The target was a bacterial S-adenosylmethionine decarboxylase proenzyme, the precursor of an enzyme of polyamine synthesis. The site was a face of β-strands and adjoining loops, met by a helical, 75-residue minibinder.

Target sequence: MDALGAHLLLELKECDAELLNDLDCVREVLMRAANESGATVVGDTFYKFQPIGVTGIVAIAESHIGIHTWPEYSYAAADIFTCGESLRPYRAAEMIIQGLRCGEPSITEIKRGIVVPRTVAVGLR

Starting binder: SSGRLELDEAGREVYRKVAKEAMRRMHPNIPEEPLQKFANAMVFMIENTGDPYEFFEFHFGVSREETERLLREAS

All structures and binding outcomes here were computational estimates, and none was measured. Each candidate changed the binder of the running best, initially the starting design, and was compared with it.

## Candidate 1

R4H, F38R, T49N and R64M together made a poorer predicted binder, with no reliable placement on the target. Binder Phe38, in helix 2, had covered target Thr45, Phe46, Tyr47, Thr55 and Ile57, a largely nonpolar patch probably unsuited to arginine. Binder Arg4 had formed a salt bridge with target Glu62.

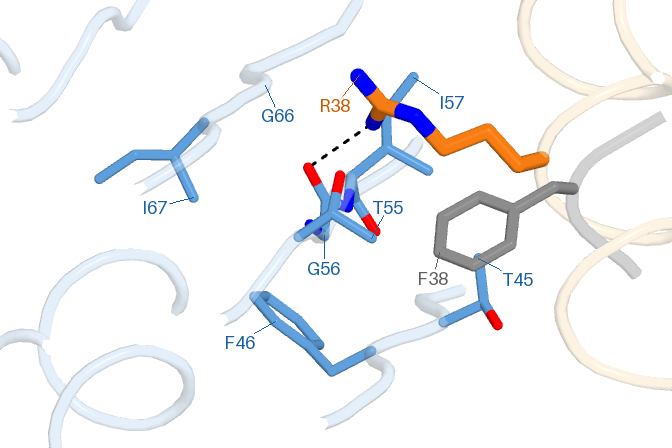
F38R near target Thr45, Thr55 and Ile57, with the old side chain gray, the new one orange and target residues blue. Here and below, any dashes link polar atoms that lie close in one sampled model; some don't hold up in repeat predictions, and the text doesn't count them.

## Candidate 2

With F38L and E54V, computed binding went up sharply. The binder repositioned, with its smaller Leu38 against target Tyr47 and Thr55. In helix 3, Glu54 had only grazed target Ile110, whereas valine nestled against both Ile110 and Leu9, plausibly a better match for these hydrocarbon side chains. Binder Asn48 also gained a hydrogen bond to the target's Ser63 backbone. Both changes entered the running best.

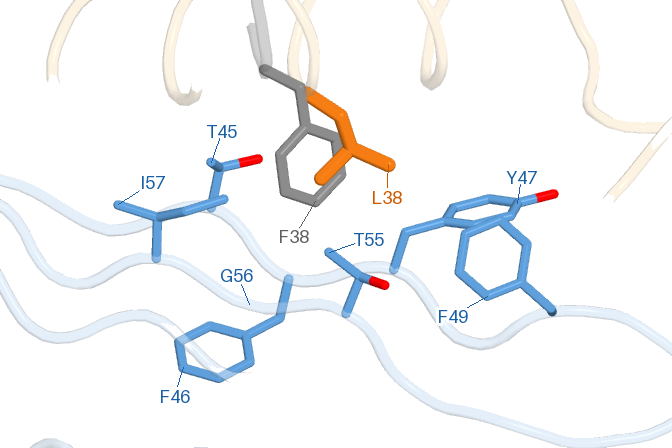
F38L beside target Tyr47, Thr55 and Ile57.

## Candidate 3

F44L and N48E, both in helix 2, left predicted binding about level. Leucine gave up Phe44's contact with target Ala59. Glutamate reproduced Asn48's hydrogen bonds to target His64 and the Ser63 backbone, suggesting that either side chain could serve as acceptor. Neither change was kept here.

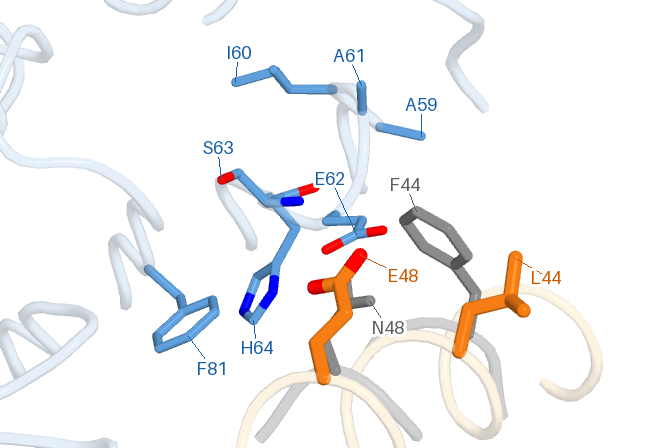
N48E and F44L near target Ala59, Ser63 and His64.

## Candidate 4

P34L and L38D were predicted to diminish binding greatly. No dependable complex emerged. Both original helix 2 residues had leaned on target Tyr47, and burying aspartate against that ring would probably be costly.

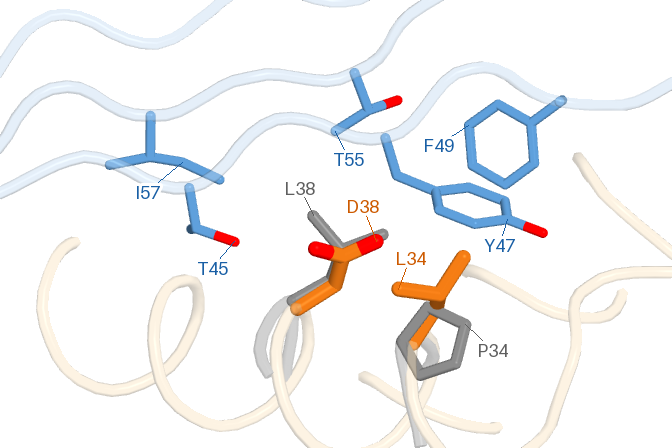
L38D and P34L, overlaid on the earlier pose, near target Tyr47 and Thr55.

## Candidate 5

Predicted binding was much weaker with L38F and F58Y. Binder Phe58, in helix 3, had sat against target Leu9, Leu10, Ala77 and Ala78. Tyrosine hydrogen-bonded to the backbone there, while Phe38 regained its broad footprint. However, the binder moved and its Asn48 left target Ser63, so the added contacts may have come at the expense of overall fit.

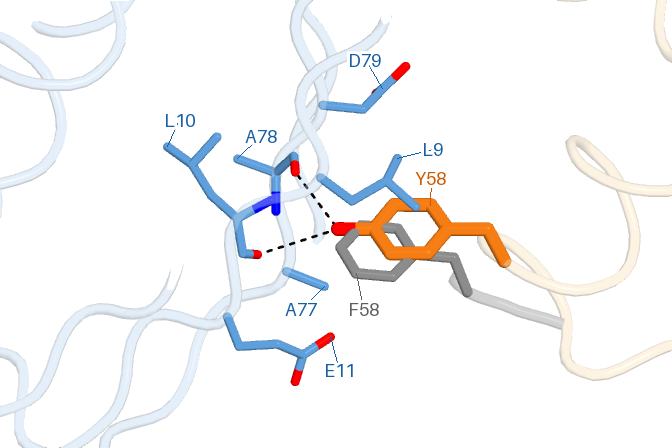
F58Y among target Leu9, Leu10, Ala77 and Ala78.

## Candidate 6

S2D, R4F, H27Y and L38V gave a far poorer predicted binder. In the binder's loops, Tyr27 added a hydrogen bond to target His68, and Phe4 met target Cys83 in place of Glu62. Binder Val38 scarcely reached target Tyr47 and Thr55, perhaps being too short, though any of the changes could have contributed.

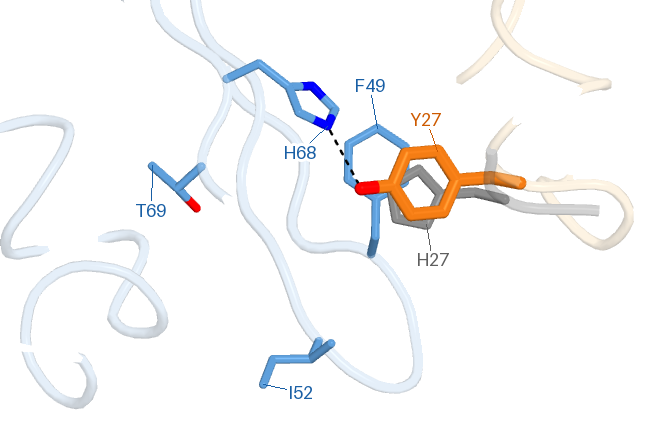
H27Y beside target Phe49 and His68.

## Candidate 7

Computed binding fell steeply with T49S and F58V, and the binder's position became uncertain. Its Thr49, in helix 2, had rested on target His7 and Phe81. Both changes removed nonpolar surface, and valine probably could not fill the space left by Phe58.

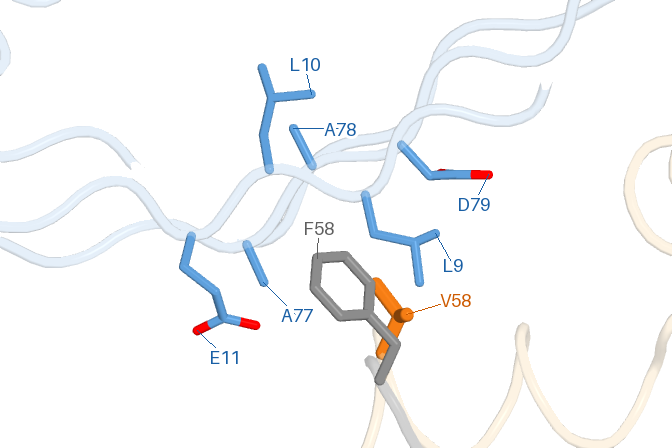
F58V near target Leu9, Ala77 and Ala78.

## Candidate 8

M26V and T49W made little difference to predicted binding. Binder Trp49 reached target Leu9 and hydrogen-bonded to Asp79, but the binder shifted and its Asn48 lost target Glu62 and Ser63. In helix 1, valine retained little of Met26's contact with target His68 and Trp70. Gains and losses may have cancelled, and the running best stood.

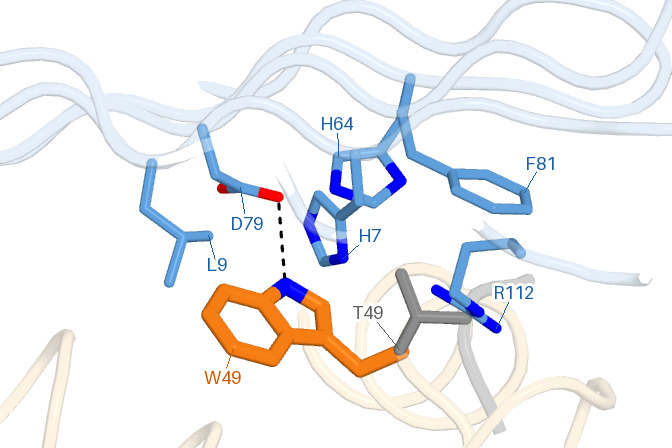
T49W among target His7, Leu9 and Asp79.

## Candidate 9

I30V and F58M were predicted to diminish binding substantially. Val30, in a binder loop, preserved the contacts with target Tyr47 and Phe49. Binder Met58 kept target Leu9 but lost Leu10, Ala77 and Ala78, suggesting that a flexible chain replaced the flat ring poorly.

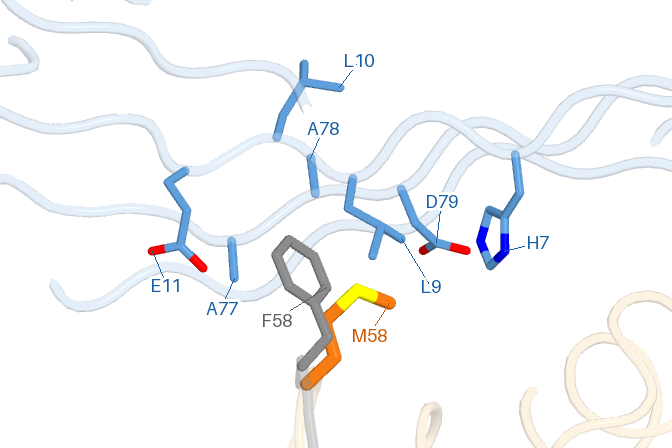
F58M near target Leu9, Ala77 and Asp79.

## Candidate 10

M23K with F58Y yielded a much poorer predicted binder that found no convincing pose. Met23, in helix 1, had touched target Phe49. Either a charge beside that ring or the extra hydroxyl at binder position 58 could have been responsible.

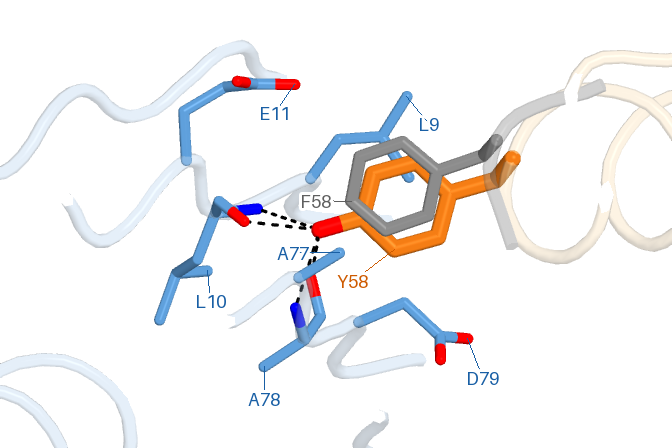
F58Y near target Leu10, Ala77 and Ala78.

## Candidate 11

For G3F and F58L, computed binding went far down. Phe3, near the binder's N-terminus, reached target Arg112 and Gly113. Binder Leu58 lost target Leu10 and Ala78, and the hydrogen bonds of binder Asn48 disappeared. Hydrophobicity alone seemed insufficient at position 58.

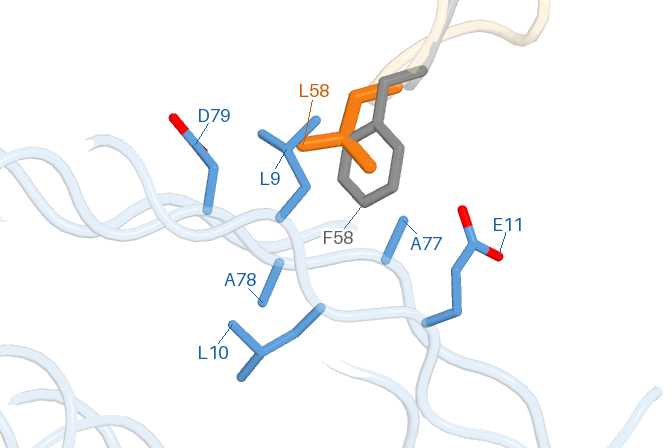
F58L beside target Leu9, Ala77 and Asp79.

## Candidate 12

Predicted binding weakened greatly with I30F and M42K. Binder Phe30 still met target Tyr47 and Phe49, and Lys42, in helix 2, only brushed target Thr55, as methionine had. Binder Val54 lost target Leu9, but the contacts did little to explain so large a drop.

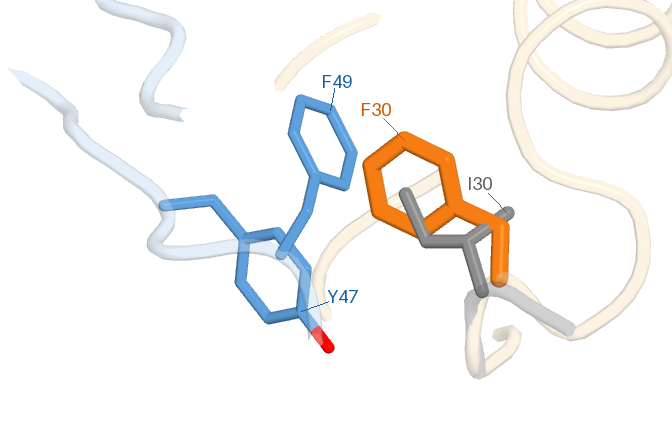
I30F against target Tyr47 and Phe49.

## Candidate 13

P34A and D51E lowered computed binding. Binder Ala34 maintained contact with target Tyr47. Asp51, in the loop before helix 3, had formed a salt bridge with target Arg112 that the longer glutamate did not reproduce. Binder Asn48 also lost its hydrogen bonds, so the cause was unclear.

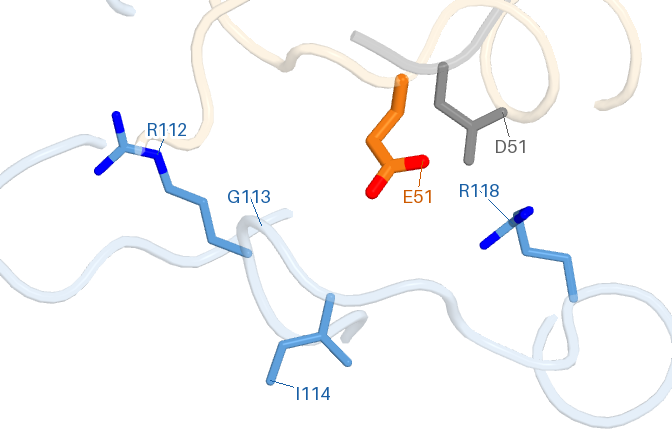
D51E near target Arg112 and Gly113.

## Candidate 14

N48R and T49Y produced a far poorer predicted binder whose placement was unresolved. Arginine could not accept hydrogen bonds as Asn48 might have at target Ser63 and His64, and the enlarged pair may have crowded this end of helix 2.

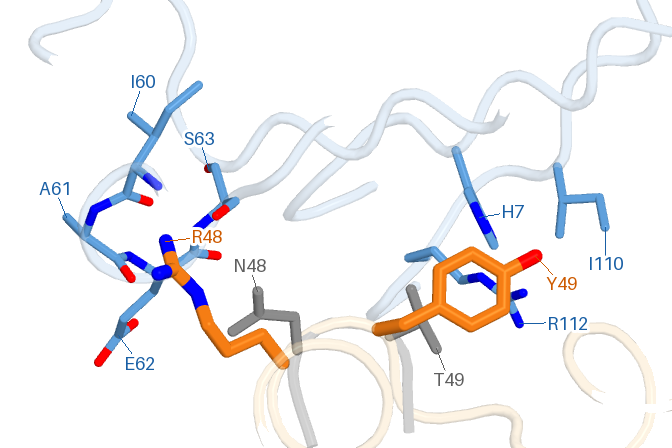
N48R and T49Y, overlaid on the earlier pose, near target His7, Glu62 and Ser63.

## Candidate 15

With M45Q and F58W, predicted binding was much weaker. Gln45, in helix 2, retained methionine's contacts with target Ile57 and His64, though with a more polar group. Binder Trp58 extended to target Glu11 and hydrogen-bonded to the Ala78 backbone. These contacts showed no obvious defect, although the larger ring may have fitted awkwardly.

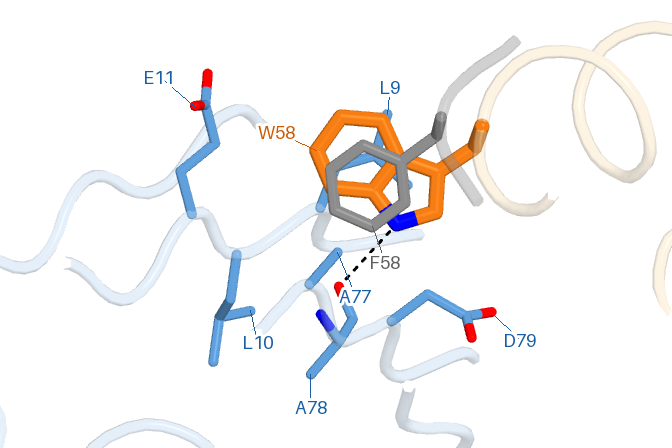
F58W among target Leu9, Glu11 and Ala78.

## Candidate 16

R4V, M26L, M45A and D51E left computed binding essentially unchanged and were not adopted. Binder Ala45 lost target Ile57, which binder Met42 picked up. The salt bridge to target Arg112 and the hydrogen bonds of binder Asn48 vanished, so these appeared dispensable in this combination.

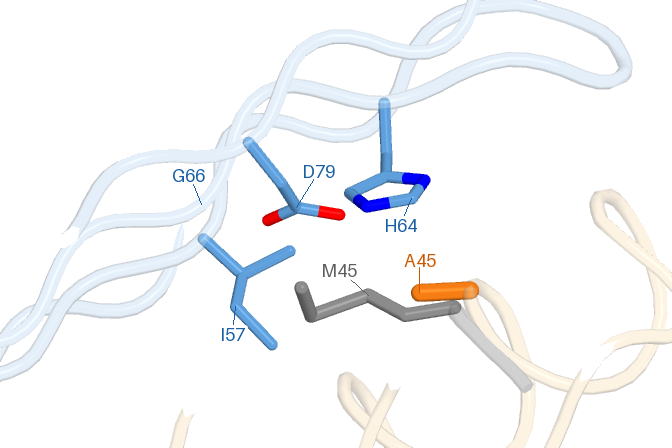
M45A near target Ile57 and His64.

## Candidate 17

Predicted binding held roughly steady with M23L and I30V. Binder Leu23 drew back from target Phe49 while binder Leu38 gained that contact, possibly compensating. Binder Val30 still lay against target Tyr47 and Phe49. The running best remained.

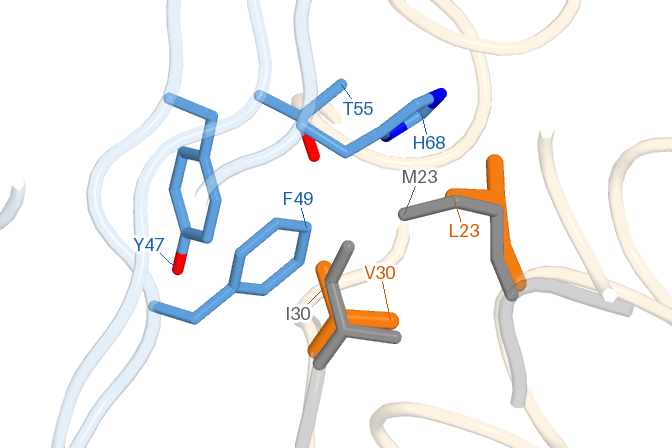
I30V and M23L near target Tyr47 and Phe49.

## Candidate 18

M26I, I30V, F44L and N48E were predicted to boost binding. Binder Val30 and Glu48 preserved their predecessors' contacts, Ile26 only skimmed target His68 and Trp70, and Leu44 left target Ala59. The contacts did not explain the gain. Only M26I was previously untried, but it was never isolated. All four were carried into the running best.

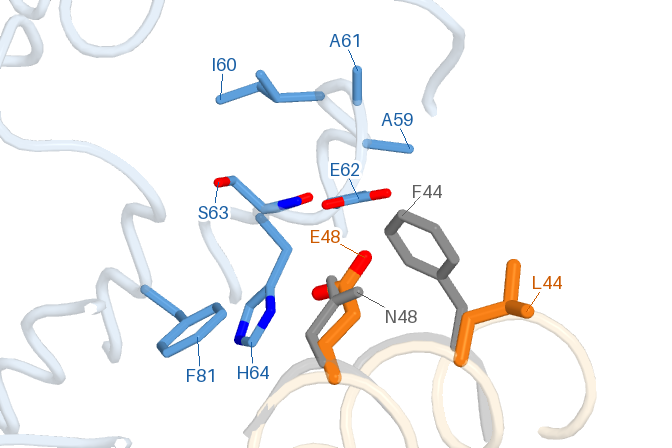
N48E and F44L beside target Ala59, Ser63 and His64.

## Candidate 19

E48K and T49D sent computed binding sharply down. Binder Lys48 exchanged the hydrogen bonds at target Ser63 and His64 for others to the Ile60 and Ala61 backbone. Binder Asp49 hydrogen-bonded to target His64 but sat close to target Asp79, where like charges probably repelled.

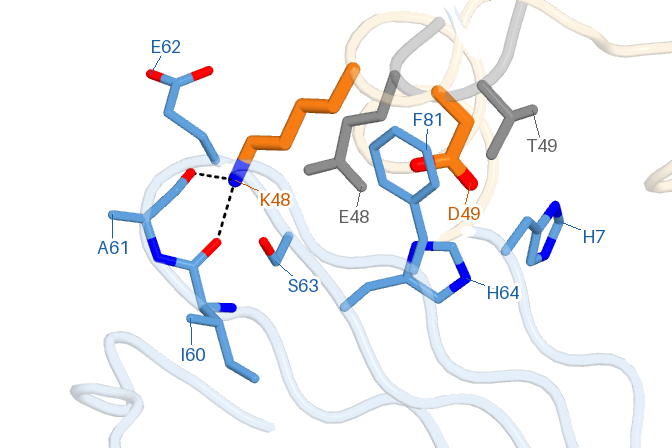
E48K and T49D near target Ile60, Ser63 and His64.

## What the predictions favored

Candidate 18 was the best overall, a far better predicted binder than the start, with a confidently modelled interface. It carried M26I, I30V, F38L, F44L, N48E and E54V.

Final binder: SSGRLELDEAGREVYRKVAKEAMRRIHPNVPEEPLQKLANAMVLMIEETGDPYVFFEFHFGVSREETERLLREAS

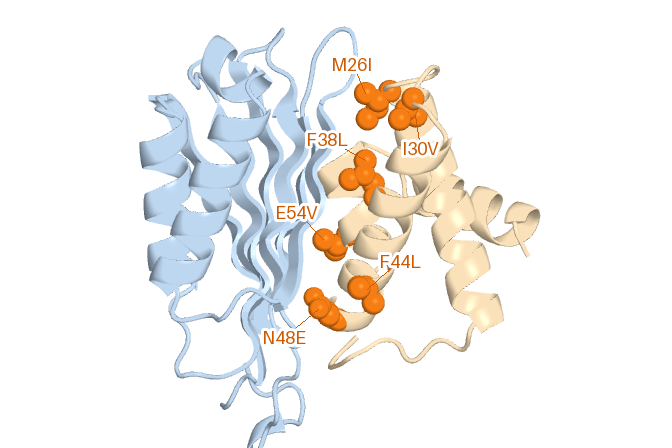
The final complex, with the target pale blue, the binder pale orange and side chains that differ from the start as orange spheres.

Although changes always came in groups, the predictions favored nonpolar cover on two target patches. At target Leu9, Leu10, Ala77, Ala78 and Ile110, this came from binder Phe58 and Val54. Every candidate replacing Phe58, with something smaller, larger or more polar, had much weaker predicted binding. Across target Tyr47, Phe49, Thr55 and Ile57, it came from binder His27, Val30, Pro34, Leu38, Ala41, Met42 and Met45. Leucine was preferred at position 38, where candidates with charged residues, valine or restored phenylalanine fared worse.

Among the polar contacts, the predictions favored glutamate or asparagine at binder position 48, facing target Ser63 and His64. They also favored retaining binder Thr49 against target His7 and Phe81, although tryptophan was tolerated. Binder Asp51 and His59 completed the interface at target Arg112 and Asp79, respectively. The changes to avoid were replacement of Phe58, charge at position 38, a basic side chain at 48 and an acid at 49.